Nanobody variants against a DUF3471 domain-containing protein

The target is a DUF3471 domain-containing protein from Xanthomonas campestris pv. translucens, possibly a single domain of it: MRRIYSDVHGAAAYVAPATQLTLAADILTGYAGTYLGKKVGDIRVAVEGDHLKLTAGALVATLRAESQTRFFAEERDLRFVFAQATHASVRQLSVYESGAIVETATAR

The starting binder is this nanobody, numbered sequentially rather than by an antibody scheme: EVQLVESGGGLVQAGGFLRLSCELRGSISNFGGMAWFRQAPGKEREFVAGMSYKTEYAEFVKGRFTISRDNAKSTVYLQMSSLKPEDTAIYFCARMLKLFRDLRGGEYDYWGRGTQVTVSS

A model of the two together, with the target as the first chain:
Amino acid sequence: MRRIYSDVHGAAAYVAPATQLTLAADILTGYAGTYLGKKVGDIRVAVEGDHLKLTAGALVATLRAESQTRFFAEERDLRFVFAQATHASVRQLSVYESGAIVETATAR
Amino acid sequence: EVQLVESGGGLVQAGGFLRLSCELRGSISNFGGMAWFRQAPGKEREFVAGMSYKTEYAEFVKGRFTISRDNAKSTVYLQMSSLKPEDTAIYFCARMLKLFRDLRGGEYDYWGRGTQVTVSS
Repeated sequence: MRRIYSDVHGAAAYVAPATQLTLAADILTGYAGTYLGKKVGDIRVAVEGDHLKLTAGALVATLRAESQTRFFAEERDLRFVFAQATHASVRQLSVYESGAIVETATAR
Repeated sequence: EVQLVESGGGLVQAGGFLRLSCELRGSISNFGGMAWFRQAPGKEREFVAGMSYKTEYAEFVKGRFTISRDNAKSTVYLQMSSLKPEDTAIYFCARMLKLFRDLRGGEYDYWGRGTQVTVSS
């Protein structure tokens, strides 16, 4: 039997990590800005208190740090990794969903 | 707890229009892909239109329906025009489990109860 879609009734709900790292404000500020994603287009990242907030179209995510460069979303099984490209002037953002890379974006 | 509530169905003449609404309740910031499916009596449930990181329509839509989103109201709409008797079905909205997946092969974890659309000739 061939399905056009899948029902996953009863799938486990996402549970965000219970703890986060508190990063210095200048580190958070360094990640803020607009990124251009290959799939989603414009991604806006802003500092909000002691964490980051990300918006991209319908996606709104509260990003809390797991490390200096890696953030988890409170809302969904997403991870956000901020890195500079091999040439020093361009910051890159990689998005992982359930452990798989699903988006890359470059700072504008 | 997440709930999907459809509304806007009803009886309409062929060539008419309807706007269906799907409100996501129980969560205002934690949703991803949303899609409309339909099921006519005796037929399998089929994809109509969806919105995730991109927008997709079933081929039979042929430009007659438009999906849209109002994030402030946590609501997805299906604007239907040029309705035909063949569009008669129960229309369901569903939430796609993962955001970054194709809507046709996506995994849907929540479904609404559906809203009846009846198009008379």

All structures and effects described here are computational predictions of the binding interface, not measurements.

1. Is L to W at position 97 of the binder expected to increase its affinity for the target? Prediction: No; a decrease is expected. In the template (the best design so far, here the starting one), this CDR3 residue hydrogen-bonds through its backbone to target R76. The variant cannot be placed reliably on the target, perhaps because the bulky indole disturbs the loop.

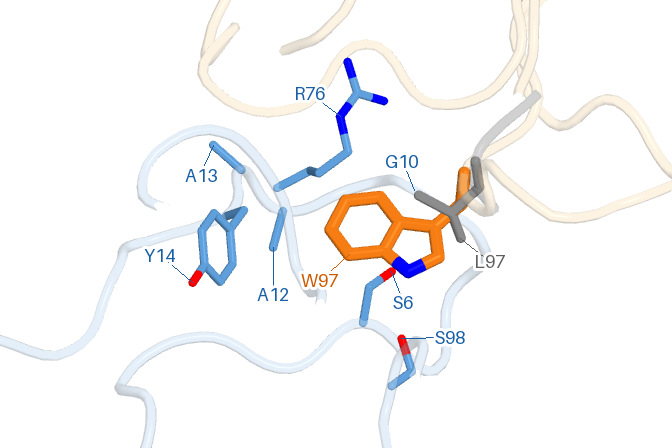
L to W at position 97 near target R76 and S98, with the old side chain gray, the new one orange and target residues blue. Dashes in these pictures mark polar contacts in a single prediction; the text follows the consensus of the predictions, so the two can differ.

2. What's the predicted binding outcome of Y to R at position 53, L to F at position 99 and F to Y at position 100? Prediction: A large reduction. In the template, CDR2's Y53 rests against target K39 and V40. In CDR3, L99 meets target L59, F100 meets target V40, V102 and E103, and both make backbone hydrogen bonds to target E97. The variant's pose is uncertain, and the changes cannot be judged separately here.

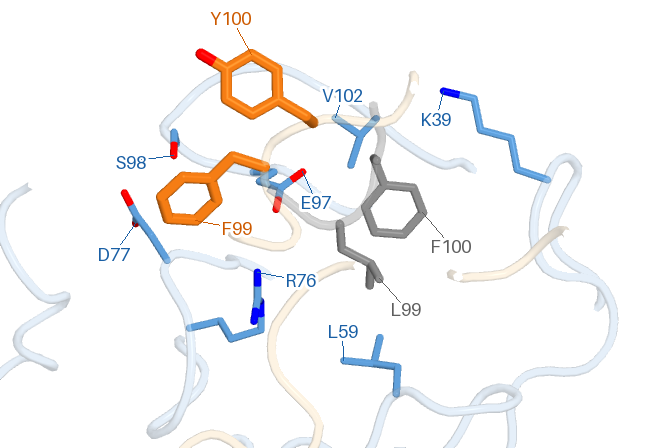
L to F at position 99 and F to Y at position 100, laid onto the template's pose near target L59, E97 and V102.

3. If D to S at position 109 were made, would predicted binding suffer? Prediction: Yes, it would. D109 in CDR3 only grazes target V8 and H9, yet with serine no dependable pose emerges. Such light contacts do not explain the loss; the aspartate may help shape its own loop.

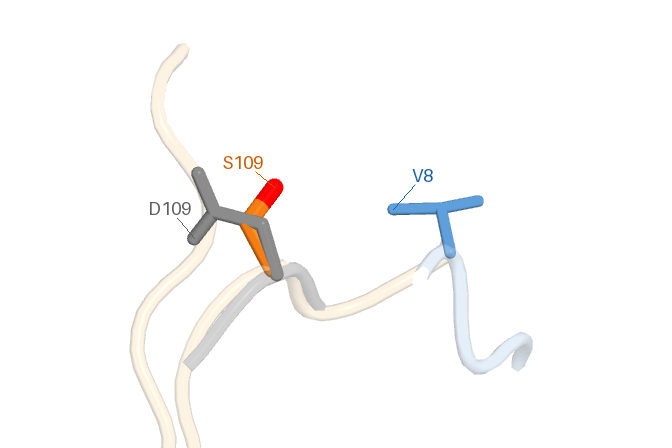
D to S at position 109, laid onto the template's pose beside target V8.

4. Good or bad for predicted binding: L to D at position 97? Prediction: Neither good nor bad. The backbone bond to target R76 gives way to a faint contact with target E97. The binder shifts, losing framework F37's contact with target Y5 and the backbone bonds from R104 and G106 to target Y5 and S6. Leucine itself seems dispensable, but the template keeps it.

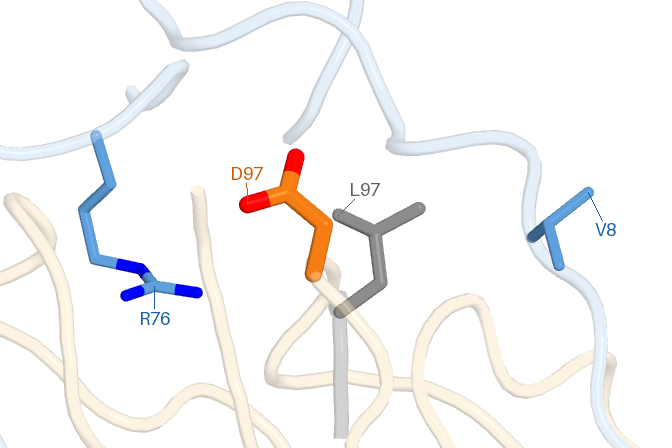
L to D at position 97, with target V8 and R76.

5. Are N to F at position 30, F to M at position 100 and D to Y at position 109 expected to increase affinity? Prediction: No; a large decrease is expected. N30 in CDR1 only brushes target E75 and R76, and D109 is similarly peripheral, whereas F100 is closely packed. Flexible methionine may replace its flat ring poorly, but the pose is unresolved and no single change can be blamed.

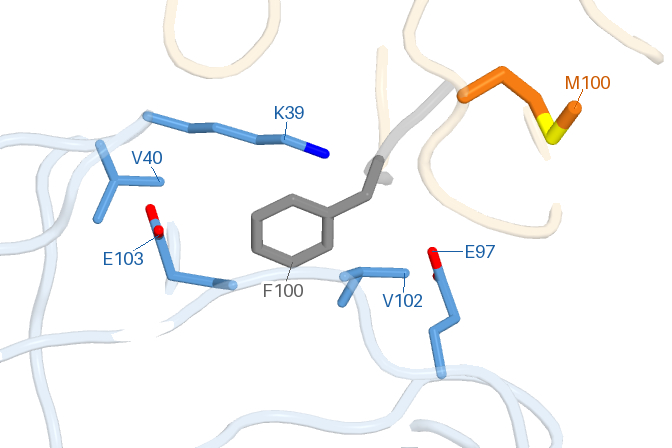
F to M at position 100, laid onto the template's pose near target V40, V102 and E103.

6. What's the predicted binding outcome of E to M at position 107? Prediction: A large reduction. E107 in CDR3 lies against target S6 and V8, between binder residues that bond to the backbone of that target loop. Methionine leaves the binder without a trustworthy pose, suggesting that a polar, charged side chain suits this stretch better than a greasy one.

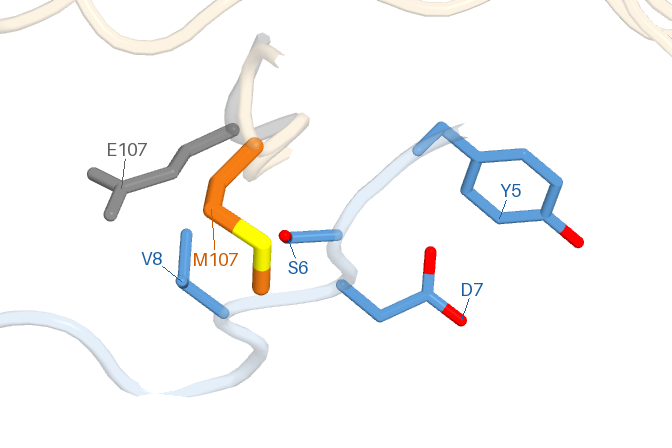
E to M at position 107, laid onto the template's pose along target Y5, S6, D7 and V8.

7. If K to P at position 98 were made, would predicted binding suffer? Prediction: Yes, severely. K98 in CDR3 leans on target E97, and its neighbors on both sides bond to the target through their backbones. Proline restricts the backbone and has no amide hydrogen, so it may distort this segment, though the variant's placement is too uncertain to tell.

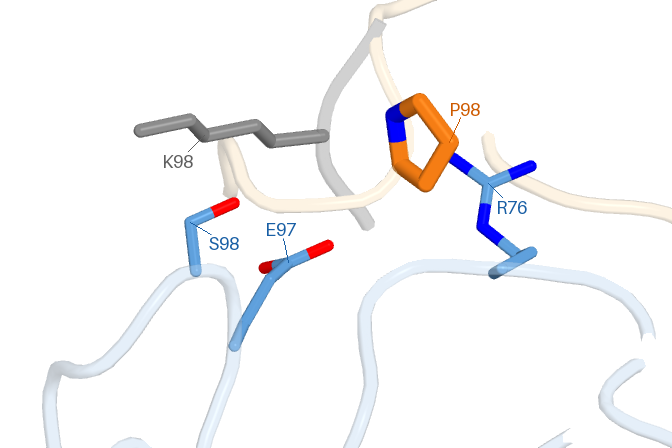
K to P at position 98, laid onto the template's pose near target R76, E97 and S98.

8. Good or bad for predicted binding: F to Y at position 100 alone? Prediction: Very bad. F100 nestles against target V40, V102 and E103, and adding just a hydroxyl leaves no convincing pose. This largely nonpolar site probably fits phenylalanine closely. The change could by itself account for the loss in variant 2.

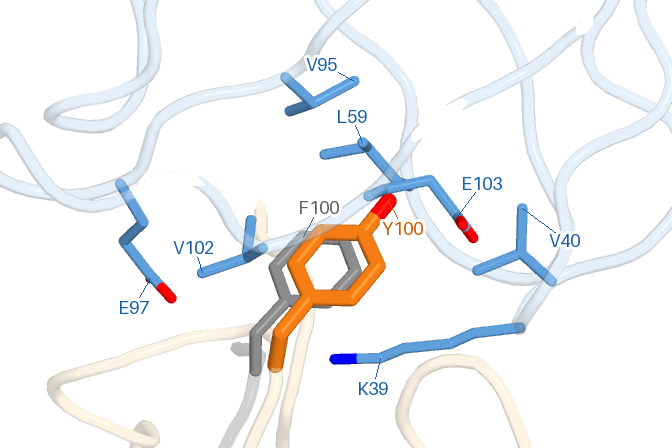
F to Y at position 100, with target K39, V40, V102 and E103.

9. Is Y to F at position 53 expected to increase affinity? Prediction: No; no real change is expected. The ring keeps its contact with target V40 and trades target K39 for A56. The hydroxyl apparently contributes little here, and the template retains Y53.

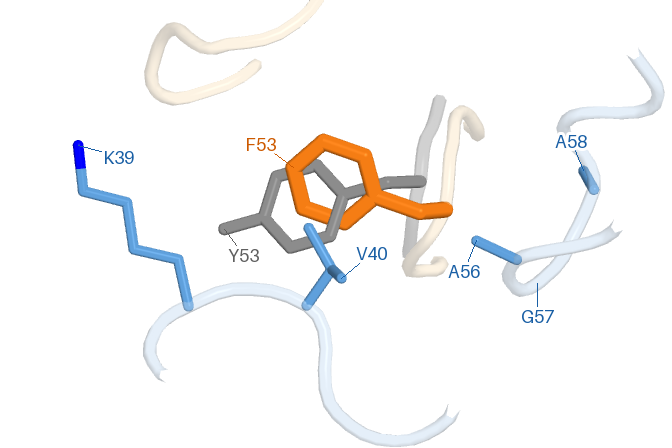
Y to F at position 53, with the old binder laid onto the new pose near target K39, V40 and A56.

10. What's the predicted binding outcome of L to Q at position 97, F to G at position 100 and D to N at position 109? Prediction: A large reduction. Glycine removes the ring that covers target V40 and V102, and asparagine removes the charge near target V8. With no reliable pose, the fate of position 97's bond to target R76 is unknown. The missing ring is a plausible cause, but it is not isolated.

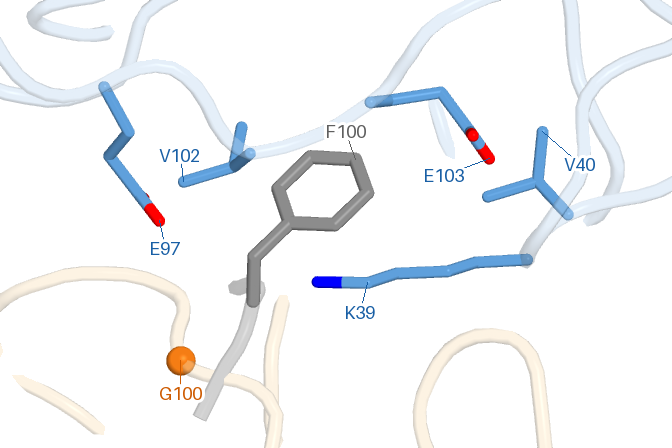
F to G at position 100, laid onto the template's pose near target V40, V102 and E103.

11. If D to Y at position 109 were made, would predicted binding suffer? Prediction: Yes, it would. D109's light touch on target V8 and H9 is replaced by no interaction that can be modelled with confidence. Since small serine and large tyrosine both fare worse, the carboxylate may matter more than size.

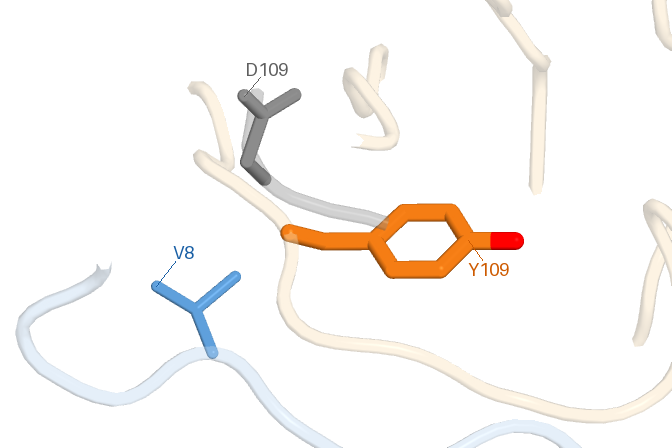
D to Y at position 109, beside target V8.

12. Good or bad for predicted binding: N to W at position 30, K to Y at position 98 and D to F at position 109? Prediction: Very bad. Aromatic rings replace polar side chains near target R76, E97 and V8, respectively, and the binder finds no clear placement. Losing D109 again may contribute, although the effects cannot be separated.

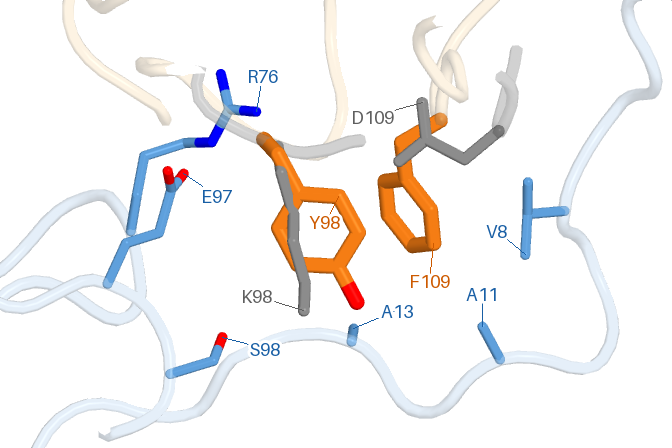
K to Y at position 98 and D to F at position 109, with target V8, R76, E97 and S98.

13. Is G to D at position 32 expected to increase affinity? Prediction: Yes, an increase is expected. G32 in CDR1 hardly reaches target R76, whereas aspartate forms a salt bridge with it and sits against both it and target L59. The charge pairing probably outweighs the loss of R104's backbone bond to target Y5. This variant becomes the template.

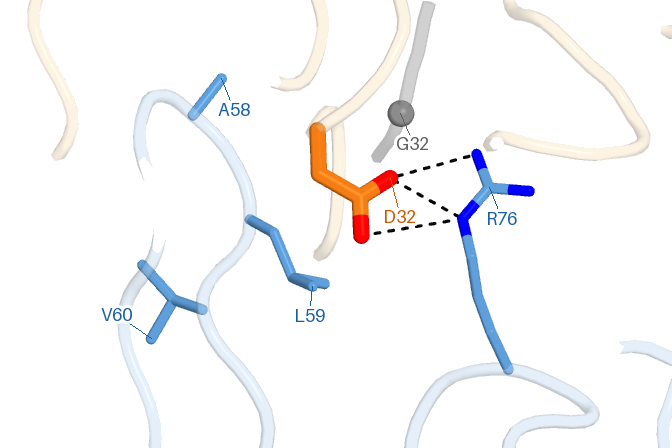
G to D at position 32, with target A58, L59, V60 and R76.

14. What's the predicted binding outcome of F to I at position 31? Prediction: An improvement. F31 in CDR1 has no consistent contact with the target, and isoleucine only skims target A58. That hardly explains the gain; the smaller, branched side chain may help seat the loop carrying D32. The template now holds both I31 and D32.

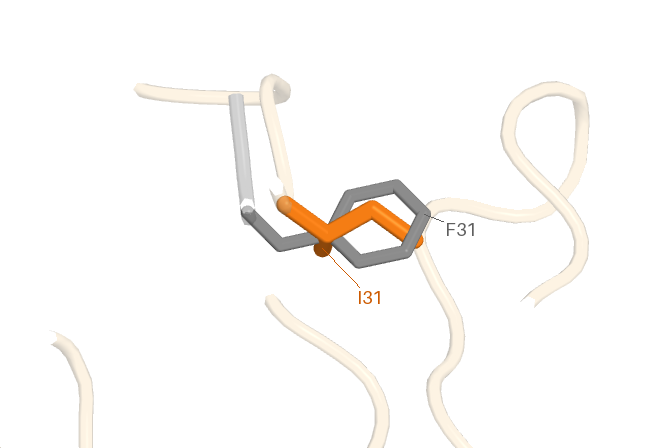
F to I at position 31, with no target residue close enough to be drawn.

15. If M to N at position 96 were made, would predicted binding suffer? Prediction: Yes, greatly. This CDR3 position keeps its backbone bond to target R76, but the binder moves. D32 gains a backbone bond to target R76, and framework R69 bonds to the backbone of target A58. Meanwhile F37 and R45 leave target Y5, and S52 loses its backbone bond with target A58. The trade appears unfavorable in this template.

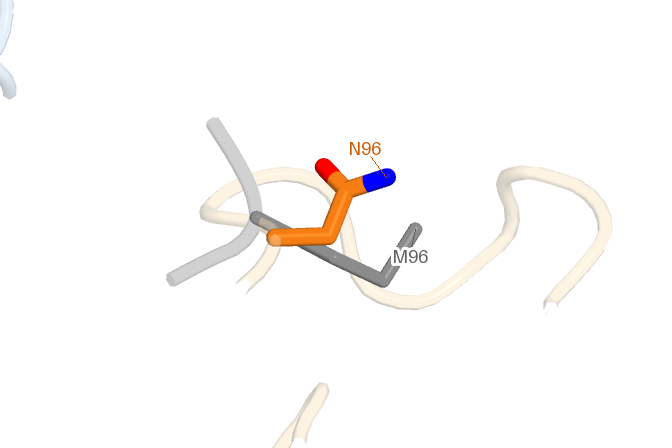
M to N at position 96, with no target residue close enough to be drawn.

16. Good or bad for predicted binding: K to E at position 98? Prediction: Bad. Glutamate still lies against target E97 and adds a hydrogen bond to target S98, but it brings like charges together. Binder L99 gains contact with target L59, while Y108 loses target Y5. In this template, the repulsion and lost packing may outweigh the gains.

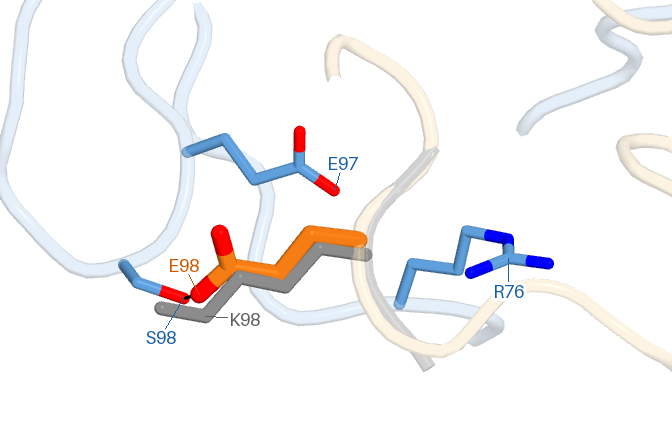
K to E at position 98, with target R76, E97 and S98.

17. Are M to N at position 96, K to E at position 98 and R to G at position 101 expected to increase affinity? Prediction: Yes, an increase is expected. N96 keeps its backbone bond to target R76 and adds a further hydrogen bond to it. E98 bonds to target S98, despite the like charge of target E97. G101 in CDR3 grazes target E97, where arginine had no lasting contact. The pose shifts: D32 and framework N71 settle against target A58, and L99 against target L59, while F37, S52 and G106 lose contacts. The first two changes each fare worse alone, so glycine's flexibility may let them fit, but it is never tried separately. All three enter the template.

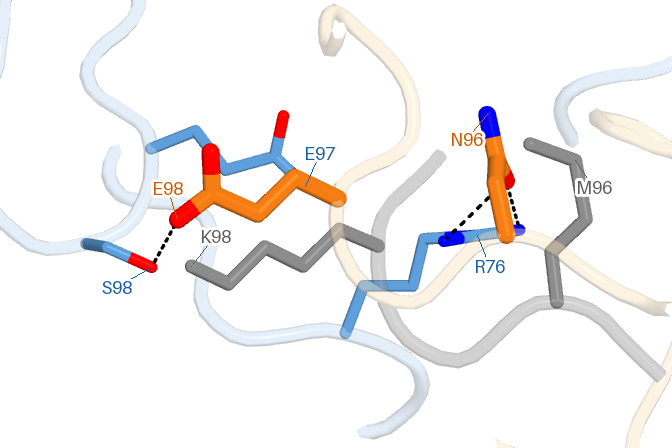
M to N at position 96 and K to E at position 98, with target R76, E97 and S98.

18. What's the predicted binding outcome of E to H at position 98? Prediction: A large reduction. Histidine stays against target E97 without the repulsion, but loses the bond to target S98. As the binder shifts, N96 loses its added bond to target R76, and D32 pulls away from target A58 and L59. Regained contacts with target Y5, S6 and V8 apparently do not compensate.

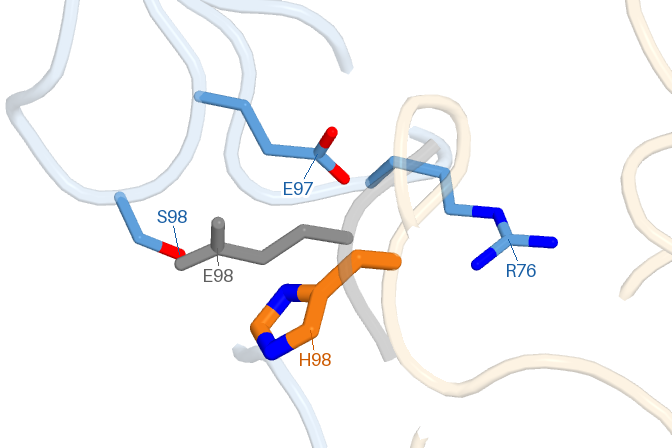
E to H at position 98, with target R76, E97 and S98.

19. If N to S at position 30, N to R at position 96 and E to R at position 98 were made, would predicted binding suffer? Prediction: Yes, it would. N30 now rests on target V60, whereas serine only brushes target E75. R96 keeps just the backbone bond to target R76, and R98 touches target E97 without bonding to target S98. The pose moves, bringing M51 and S52 to target A58 in place of D32 and N71. The lost hydrogen bonds may matter, but no change is isolated.

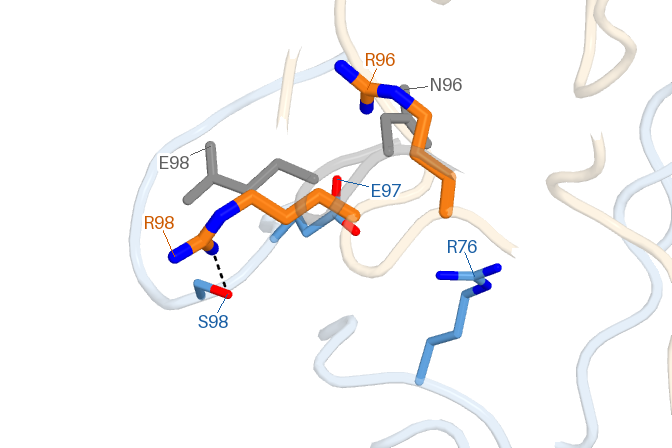
N to R at position 96 and E to R at position 98, with target R76, E97 and S98.

The best design overall is variant 17, which carries I31, D32, N96, E98 and G101. It has a confidently modelled interface and is predicted to bind far better than the starting nanobody.

Its sequence is: EVQLVESGGGLVQAGGFLRLSCELRGSISNIDGMAWFRQAPGKEREFVAGMSYKTEYAEFVKGRFTISRDNAKSTVYLQMSSLKPEDTAIYFCARNLELFGDLRGGEYDYWGRGTQVTVSS

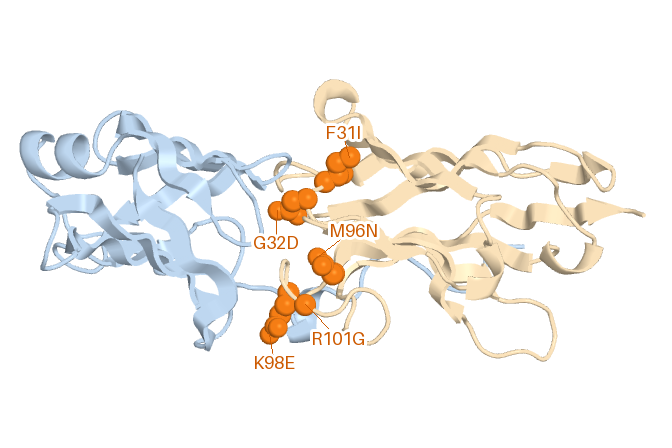
The whole final complex, with the target pale blue, the binder pale orange and side chains that differ from the start as orange spheres.

The predictions favor a binder anchored at target R76 and along the strands bearing target L59, E97 and V102. Target R76 is best met by an acidic D32 and by hydrogen bonds from N96 and the backbone of position 97. Binder L99 and F100 supply nonpolar packing, against target L59 and the patch around V40, L78 and V102 respectively, while their backbones bond to target E97. Either Y or F serves at position 53, beside target V40, and isoleucine is preferred to phenylalanine at position 31. E98, which bonds to target S98, is favored only in the design that also has N96 and G101, so these are best kept together.

The predictions argue against tyrosine at position 100, tryptophan at 97, proline or histidine at 98, and introducing N96 or E98 alone. They also favor keeping E107 and D109, judging from variants of the starting design, even though the target loop from I4 to V8 is no longer among the final design's main contacts.